The target is a toxin of the PemK/MazF family. The site engaged by the nanobody binder is a β-strand surface of aromatic, aliphatic and charged side chains, together with a neighbouring helix end and loop. All structures and binding effects described here are computed, and none has been measured.

Target sequence: MRKGEVWVYYDRDSQKLRPAVVVGNKLLETDNDVVIAKLTSHEPRNEYDIKLEKWKEYGLRNESTVRCSKLFTLKEHELRFYVAQIDEEMTEKIKQTITRYILD

Starting nanobody, numbered sequentially along the chain: QVQLQESGGGLVQAGGSLRLSCAASGSNFKYQNFGWYRQAPGKQRELLASISRNGYINYADSVKDRFTISRDNAKNTVYLQINSLKPEDTAVYYCNSWGFDPNGDIDDYWGQGTQVTVSS

Here is the predicted structure of the unmutated complex.
């Protein structure tokens, strides 16, 4: 798995299958985890939300916003279905926004 | 509802090739995403290849040089070409589909699988 990949996972909070963006993919000998950022269909609500203008090209149902402040650790096997790869420029923007969120 | 039926498995010698087919029925094929998985005895099911409705393709590193996924929307069929087969490729191969329902929820469907056995 690479940063910027979109995958479907089971979201326990909503009890539904949902798409998310892989933002952390470092495999450790002791841990087989990935970090995801949630996707939502609402408009950006703060400076850490990024609108995915190309959502339709990625095969998503609706306009999608990356919530760079909504980070979750999952086991790699919890990512069920591959959806798309976000382009390199947008992937870099997501990474930088997460970094800023953590440092602010 | 989507119904999936795999075919094309069988016994093959190492170094050989097979073309697996997954016939889909019961929904609008062009709006579905597909994947091929395999499961060997005593192992977890693993994703081998996927093809989205929008043409995104992903391969597992273990197979990316030997396996090719494709889809034919006119025939409602997904294919997995599996080349340079090794005994460790012996497994049941499963077709999967997923997509959005009218409410925006994600549904997924699985075939019953086809056995691939690679002899040395």
């Amino acid at each position: 798995m690479r940063k910027g990949e979109v995958w479907v996972y089971y979201d326990r909070d909503s009890q539904k299958l949902r798409p998310a963006v892989v933002v952390g993919n470092k495999l450790l000998e002791t841990d087989n985890d990935v970090v995801i950022a949630k996707l939502t269909s609402h408009e950006p609500r703060n400076e850490y939300d990024i609108k995915l203008e190309k959502w339709k090209e990625y095969g998503l149902r609706n306009e999608s916003t990356v919530r760079c402040s909504k980070l979750f650790t999952l086991k790699e096997h919890e990512l069920r279905f591959y959806v798309a790869q976000i382009d390199e420029e947008m992937t870099e923007k997501i990474k930088q926004t997460i970094t800023r969120y953590i440092l602010d | 509802q989507v119904q999936l039926q795999e075919s094309g498995g069988g016994l093959v010698q190492a170094g050989g090739s097979l073309r697996l087919s997954c016939a889909a029925s019961g929904s609008n094929f062009k709006y579905q995403n597909f994947g091929w998985y395999r499961q060997a005895p005593g192992k977890q099911r693993e994703l081998l290849a996927s093809i989205s409705r929008n043409g995104y393709i992903n391969y597992a590193d273990s197979v990316k040089d030997r396996f090719t996924i494709s889809r034919d929307n006119a025939k409602n069929t997904v294919y997995l070409q599996i080349n340079s087969l090794k005994p460790e490729d012996t497994a049941v191969y499963y077709c999967n589909s997923w997509g959005f329902d009218p409410n925006g929820d994600i549904d997924d469907y699985w075939g019953q699988g086809t056995q691939v056995t690679v002899s040395s």

Each round mutates the parent sequence, the best design so far, and is compared with it.

In round 1, with Trp98 changed to Phe, the nanobody is predicted to be a far inferior binder. In the parent, this CDR3 tryptophan rests against target Val8, Phe81 and Val83, whereas the mutant cannot be placed reliably. The smaller ring probably covers too little of this hydrophobic patch.

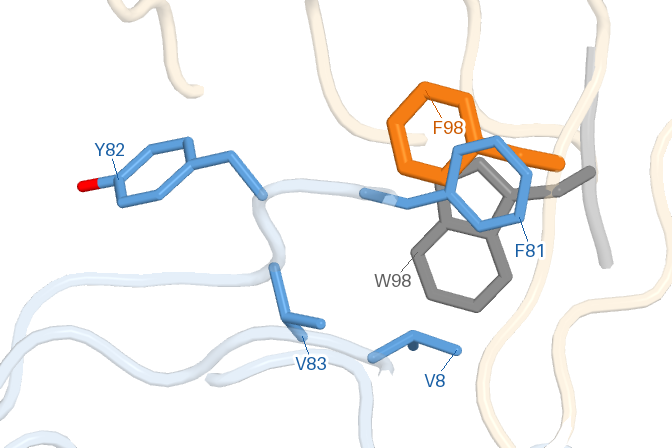
Trp98 to Phe, overlaid on the parent pose, with the old side chain gray, the new one orange and target Val8, Phe81, Tyr82 and Val83 blue. Each close-up shows one of several predicted models, with close polar atoms joined by dashes; the text follows the consensus of the predictions, so the two can differ.

Round 2 combines Ser52 to Asp, Arg53 to Lys and Asp105 to Gln, and predicted binding moves sharply downward. The original CDR2 residues lie at the edge of contact, Ser52 with target Val83 and Arg53 with target Gly59 and Leu60, while CDR3 Asp105 forms a salt bridge to target Lys16. No dependable complex emerges, and the loss cannot be assigned to one mutation.

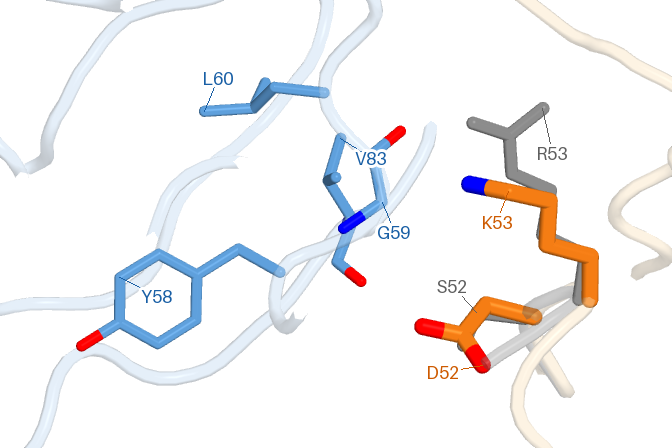
Ser52 to Asp and Arg53 to Lys, overlaid on the parent pose, with target Tyr58, Gly59, Leu60 and Val83.

In round 3, with Phe100 to Ile applied, modelled binding is greatly reduced. The CDR3 phenylalanine lies against target Leu60 and Arg61, and the mutant has no well-defined placement. A branched side chain may be a poor substitute for a flat ring along this loop.

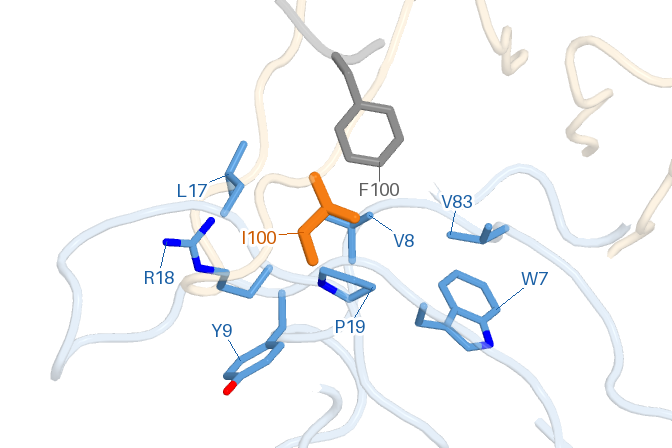
Phe100 to Ile, overlaid on the parent pose, with target residues including Val8, Leu17, Pro19 and Val83.

In round 4, Asn58 to Asp appears to compromise predicted binding severely. The CDR2 asparagine contacts target Tyr82, and its replacement leaves the binding geometry uncertain. Since the two side chains are similar in size, the added negative charge is the likely cause.

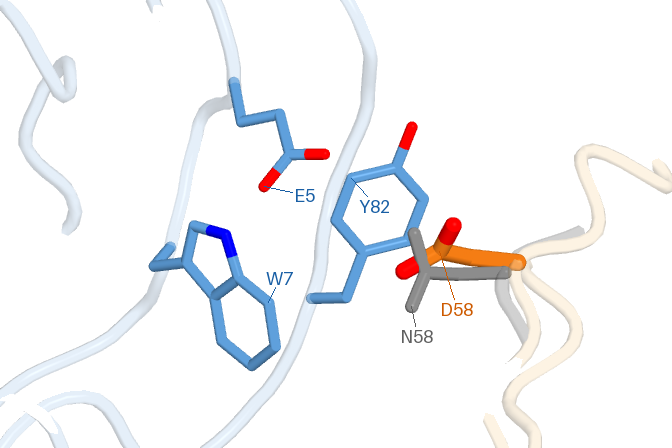
Asn58 to Asp, overlaid on the parent pose, with target Glu5, Trp7 and Tyr82.

Round 5 introduces Ser52 to Leu, Trp98 to Val and Gly104 to Glu, a set computed to be strongly affinity-reducing. Binder Ser52 and Gly104 only graze target Val83 and Arg61, respectively, and the mutant yields no trustworthy complex. Losing the tryptophan's packing is a plausible cause given round 1, although the other mutations may contribute.

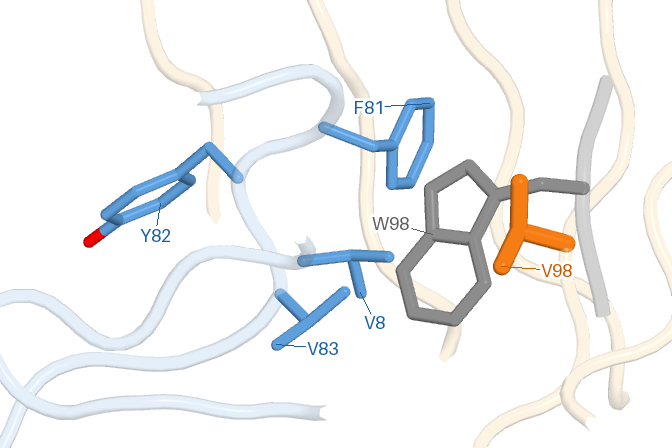
Trp98 to Val, with target Val8, Phe81, Tyr82 and Val83.

Under the Tyr56 to His variant of round 6, predicted binding is essentially unaffected. The CDR2 tyrosine meets target Tyr58, Tyr82 and Ala84, whereas histidine merely brushes target Glu57. Elsewhere, binder Gln44 reaches target His77, and binder Lys64 approaches the like-charged target Arg2. These contacts do not clearly explain the tolerance, and the parent sequence stays.

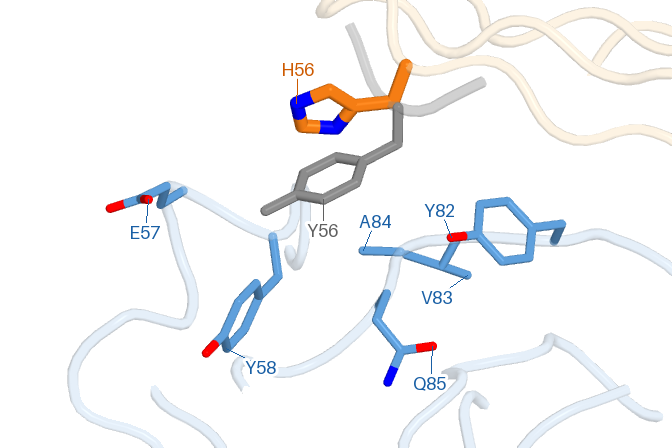
Tyr56 to His, with target residues including Glu57, Tyr58, Tyr82 and Ala84.

In round 7, with Trp98 to Met installed, the nanobody is expected to bind far less well. No reliable interface replaces the one built on target Val8, Phe81 and Val83. Methionine is hydrophobic but slim and flexible, which suggests that the patch needs the breadth and rigidity of the indole.

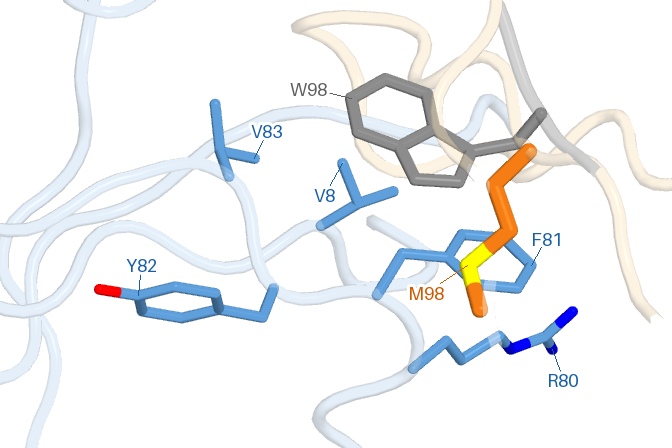
Trp98 to Met, overlaid on the parent pose, with target residues including Val8, Phe81 and Val83.

Round 8 changes Asn58 to Lys, and predicted binding moves upward. Lysine keeps the contact with target Tyr82, adds packing against target Trp7 and forms a salt bridge with target Glu5. Its long hydrocarbon stem and positive tip seem suited to aromatic rings beside an acid, which could also explain the cost of aspartate here. This mutant becomes the parent sequence.

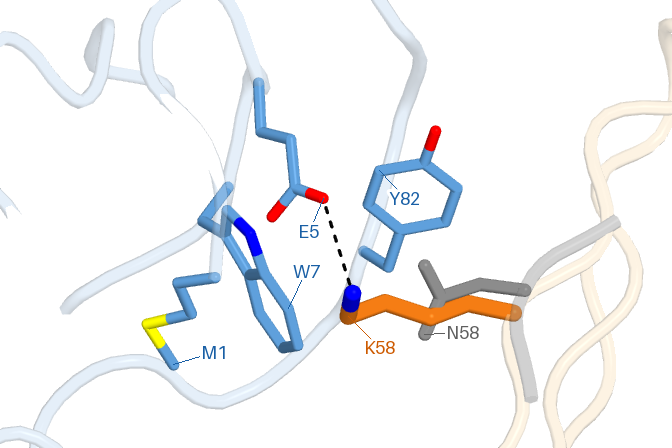
Asn58 to Lys, with target Met1, Glu5, Trp7 and Tyr82.

In round 9, with Phe100 to Pro applied, computed binding is much weaker. Proline still contacts target Arg61 but loses Leu60, while binder Asn96 gains contact with target Phe81. As with isoleucine, the missing aromatic surface may be responsible, and proline could also constrain CDR3 unfavourably.

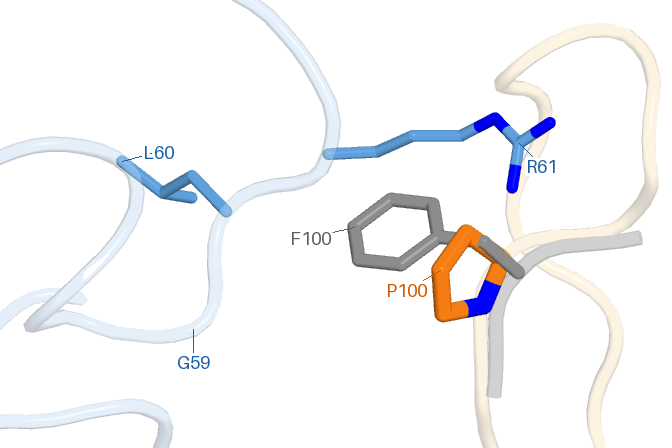
Phe100 to Pro, with target Gly59, Leu60 and Arg61.

In round 10, Ile106 to Val appears to boost predicted binding. The shorter CDR3 side chain retains target Val8 and Leu17 and adds Phe81. Binder Asp101 gains a backbone hydrogen bond to target Arg61, while framework Tyr37 loses its bond to the backbone of target Arg80. Removing one carbon may let the loop settle closer, and Val106 is carried forward.

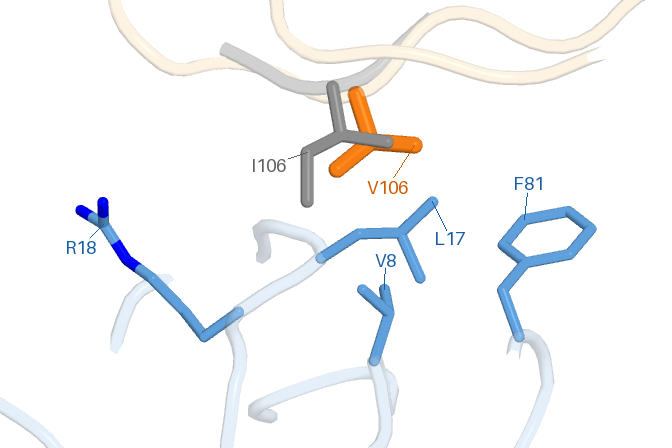
Ile106 to Val, with target Val8, Leu17, Arg18 and Phe81.

Round 11 tests Gly104 to Leu, which the prediction classes as affinity-reducing. Where glycine only skims target Arg61, leucine makes a backbone hydrogen bond to target Arg18 and contacts Pro19, Thr40, Ser41 and Leu60. Further contacts form elsewhere, but binder Tyr56, Lys58 and Phe100 lose their packing against target Tyr58, Trp7 and Arg61, respectively. The added bulk in CDR3 seems to displace more valuable interactions than it creates.

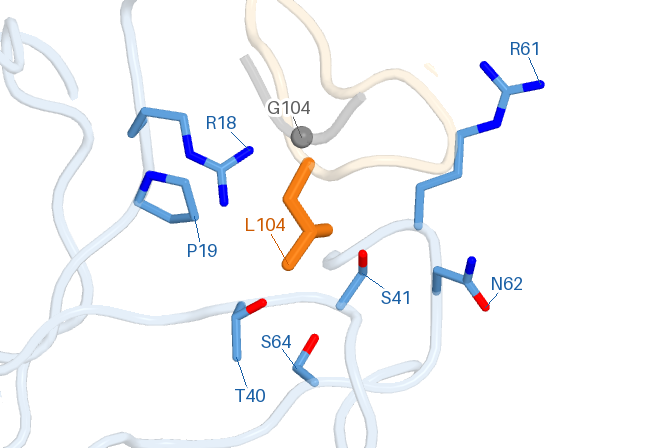
Gly104 to Leu, with the parent overlaid on the new pose and target residues including Arg18, Pro19, Thr40 and Ser41.

Under the Pro102 to Tyr variant of round 12, modelled binding is about the same. Both residues hydrogen-bond to target Arg61 through the CDR3 backbone, so the side chain probably matters little. The parent sequence keeps proline.

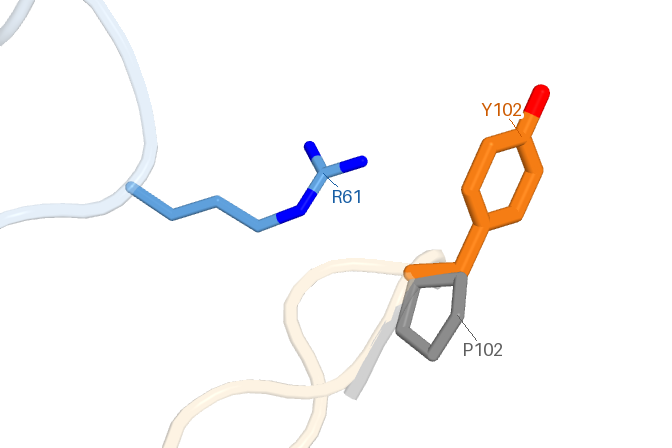
Pro102 to Tyr, with target Arg61.

In round 13, with Asp105 to Glu installed, the nanobody is predicted to be a roughly equivalent binder. Glutamate preserves the salt bridge with target Lys16 and also lies against that residue. Either acid apparently reaches the flexible lysine, and aspartate is retained.

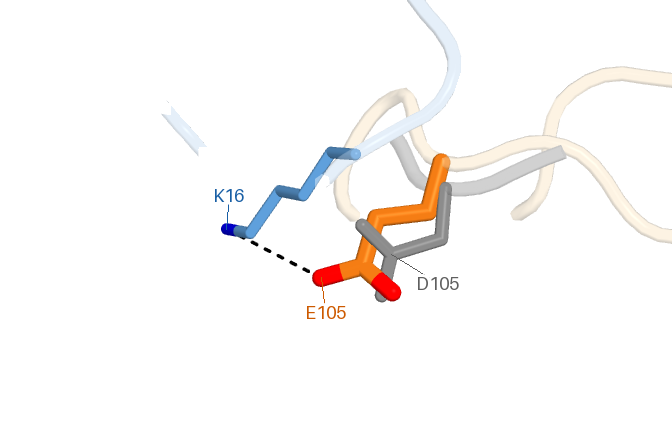
Asp105 to Glu, with target Lys16.

Round 14 combines Arg53 to Met, Asn54 to Leu and Trp98 to Asn, and predicted binding falls steeply. In CDR2, Met53 makes no persistent contact, and Leu54 trades a hydrogen bond to the backbone of target Gly59 for a glancing touch on target Lys56. Binder Asn98 keeps target Phe81 but loses Val8 and Val83. The nanobody shifts, its Tyr31 and Tyr37 gaining contacts as its Tyr56 and Lys58 lose some. This fits the earlier sensitivity of Trp98 without isolating it.

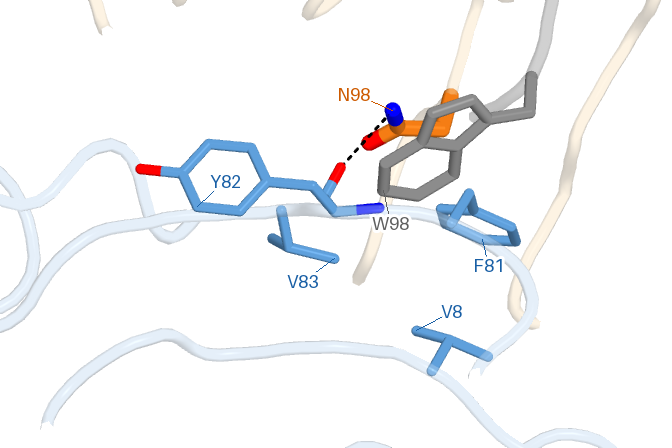
Trp98 to Asn, with target Val8, Phe81, Tyr82 and Val83.

In round 15, with Tyr31 to Leu, Asn54 to Ala and Tyr56 to Phe applied, modelled binding is enhanced. Neither residue at CDR1 position 31 holds a steady contact. Binder Phe56 preserves the tyrosine's packing against target Tyr58, Tyr82, Ala84 and Gln85. Binder Ala54 gives up the hydrogen bond to target Gly59, but its neighbours now bond to the target backbone, Ser52 at Val83 and Arg53 at Gly59 and Leu60. CDR2 may therefore seat better, though no single mutation can be credited. All three enter the parent sequence.

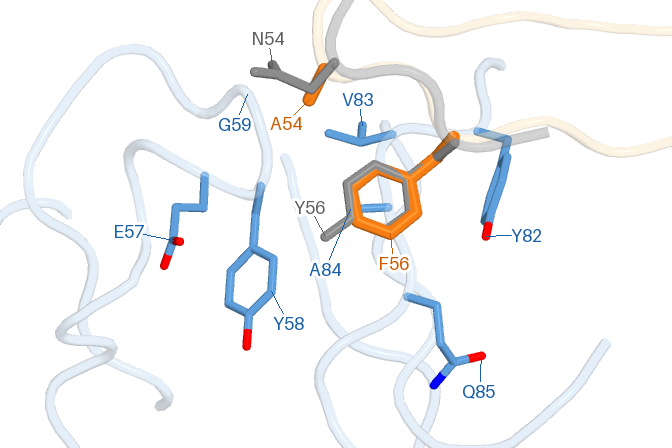
Tyr56 to Phe and Asn54 to Ala, with target residues including Tyr58, Gly59, Tyr82 and Ala84.

In round 16, Asp101 to Gly appears neutral for predicted binding. The backbone hydrogen bond from this CDR3 position to target Arg61 survives, suggesting that the carboxylate is dispensable, although binder Asp105 loses its packing against target Lys16. The mutation is not adopted.

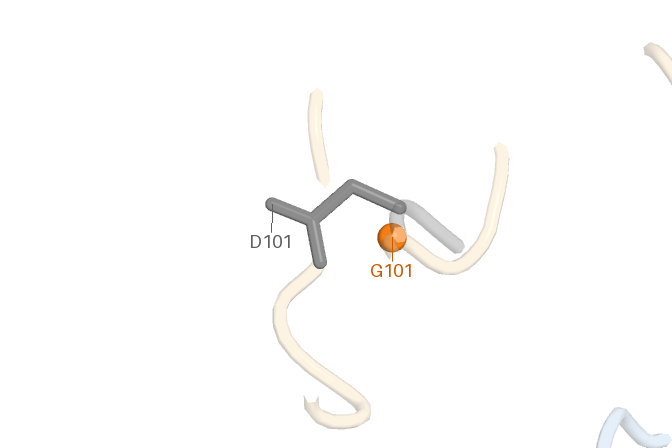
Asp101 to Gly, with no target residue near enough to be drawn.

The best design is that of round 15, carrying Tyr31 to Leu, Asn54 to Ala, Tyr56 to Phe, Asn58 to Lys and Ile106 to Val. It is predicted to bind far better than the starting nanobody, with a confidently modelled interface.

Final sequence: QVQLQESGGGLVQAGGSLRLSCAASGSNFKLQNFGWYRQAPGKQRELLASISRAGFIKYADSVKDRFTISRDNAKNTVYLQINSLKPEDTAVYYCNSWGFDPNGDVDDYWGQGTQVTVSS

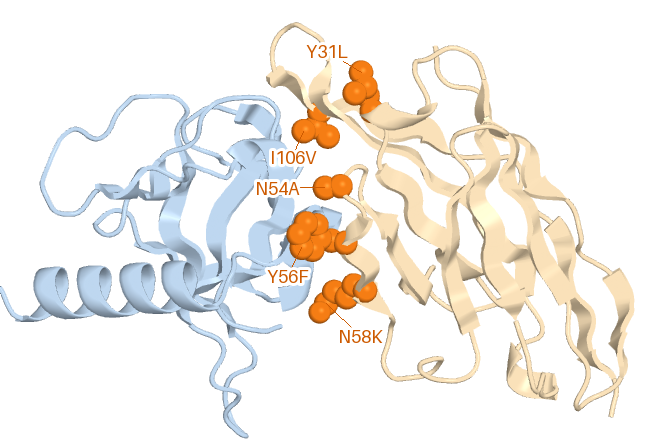
The final complex, with the target pale blue, the binder pale orange and side chains that differ from the start as orange spheres.

The predictions favour a binder that covers the target's hydrophobic strand surface and adjoining loop with CDR3. Trp98 belongs over target Val8, Phe81 and Val83, Phe100 against target Arg61, and a compact Val106 beside target Leu17 and Phe81. In CDR2 they favour Lys58, which pairs with target Glu5 while lying along Trp7 and Tyr82, and they accept several kinds of ring at position 56.

Around this core, binder Ser52 and Arg53 hydrogen-bond to the target backbone, and acids at binder positions 105 and 108 pair with target Lys16 and Arg80. Binder positions 101 and 102 act through their backbone and tolerate the replacements tried. The changes to avoid, according to the predictions, are a smaller side chain at 98, loss of the aromatic ring at 100, a negative charge at 58 and added bulk at 104.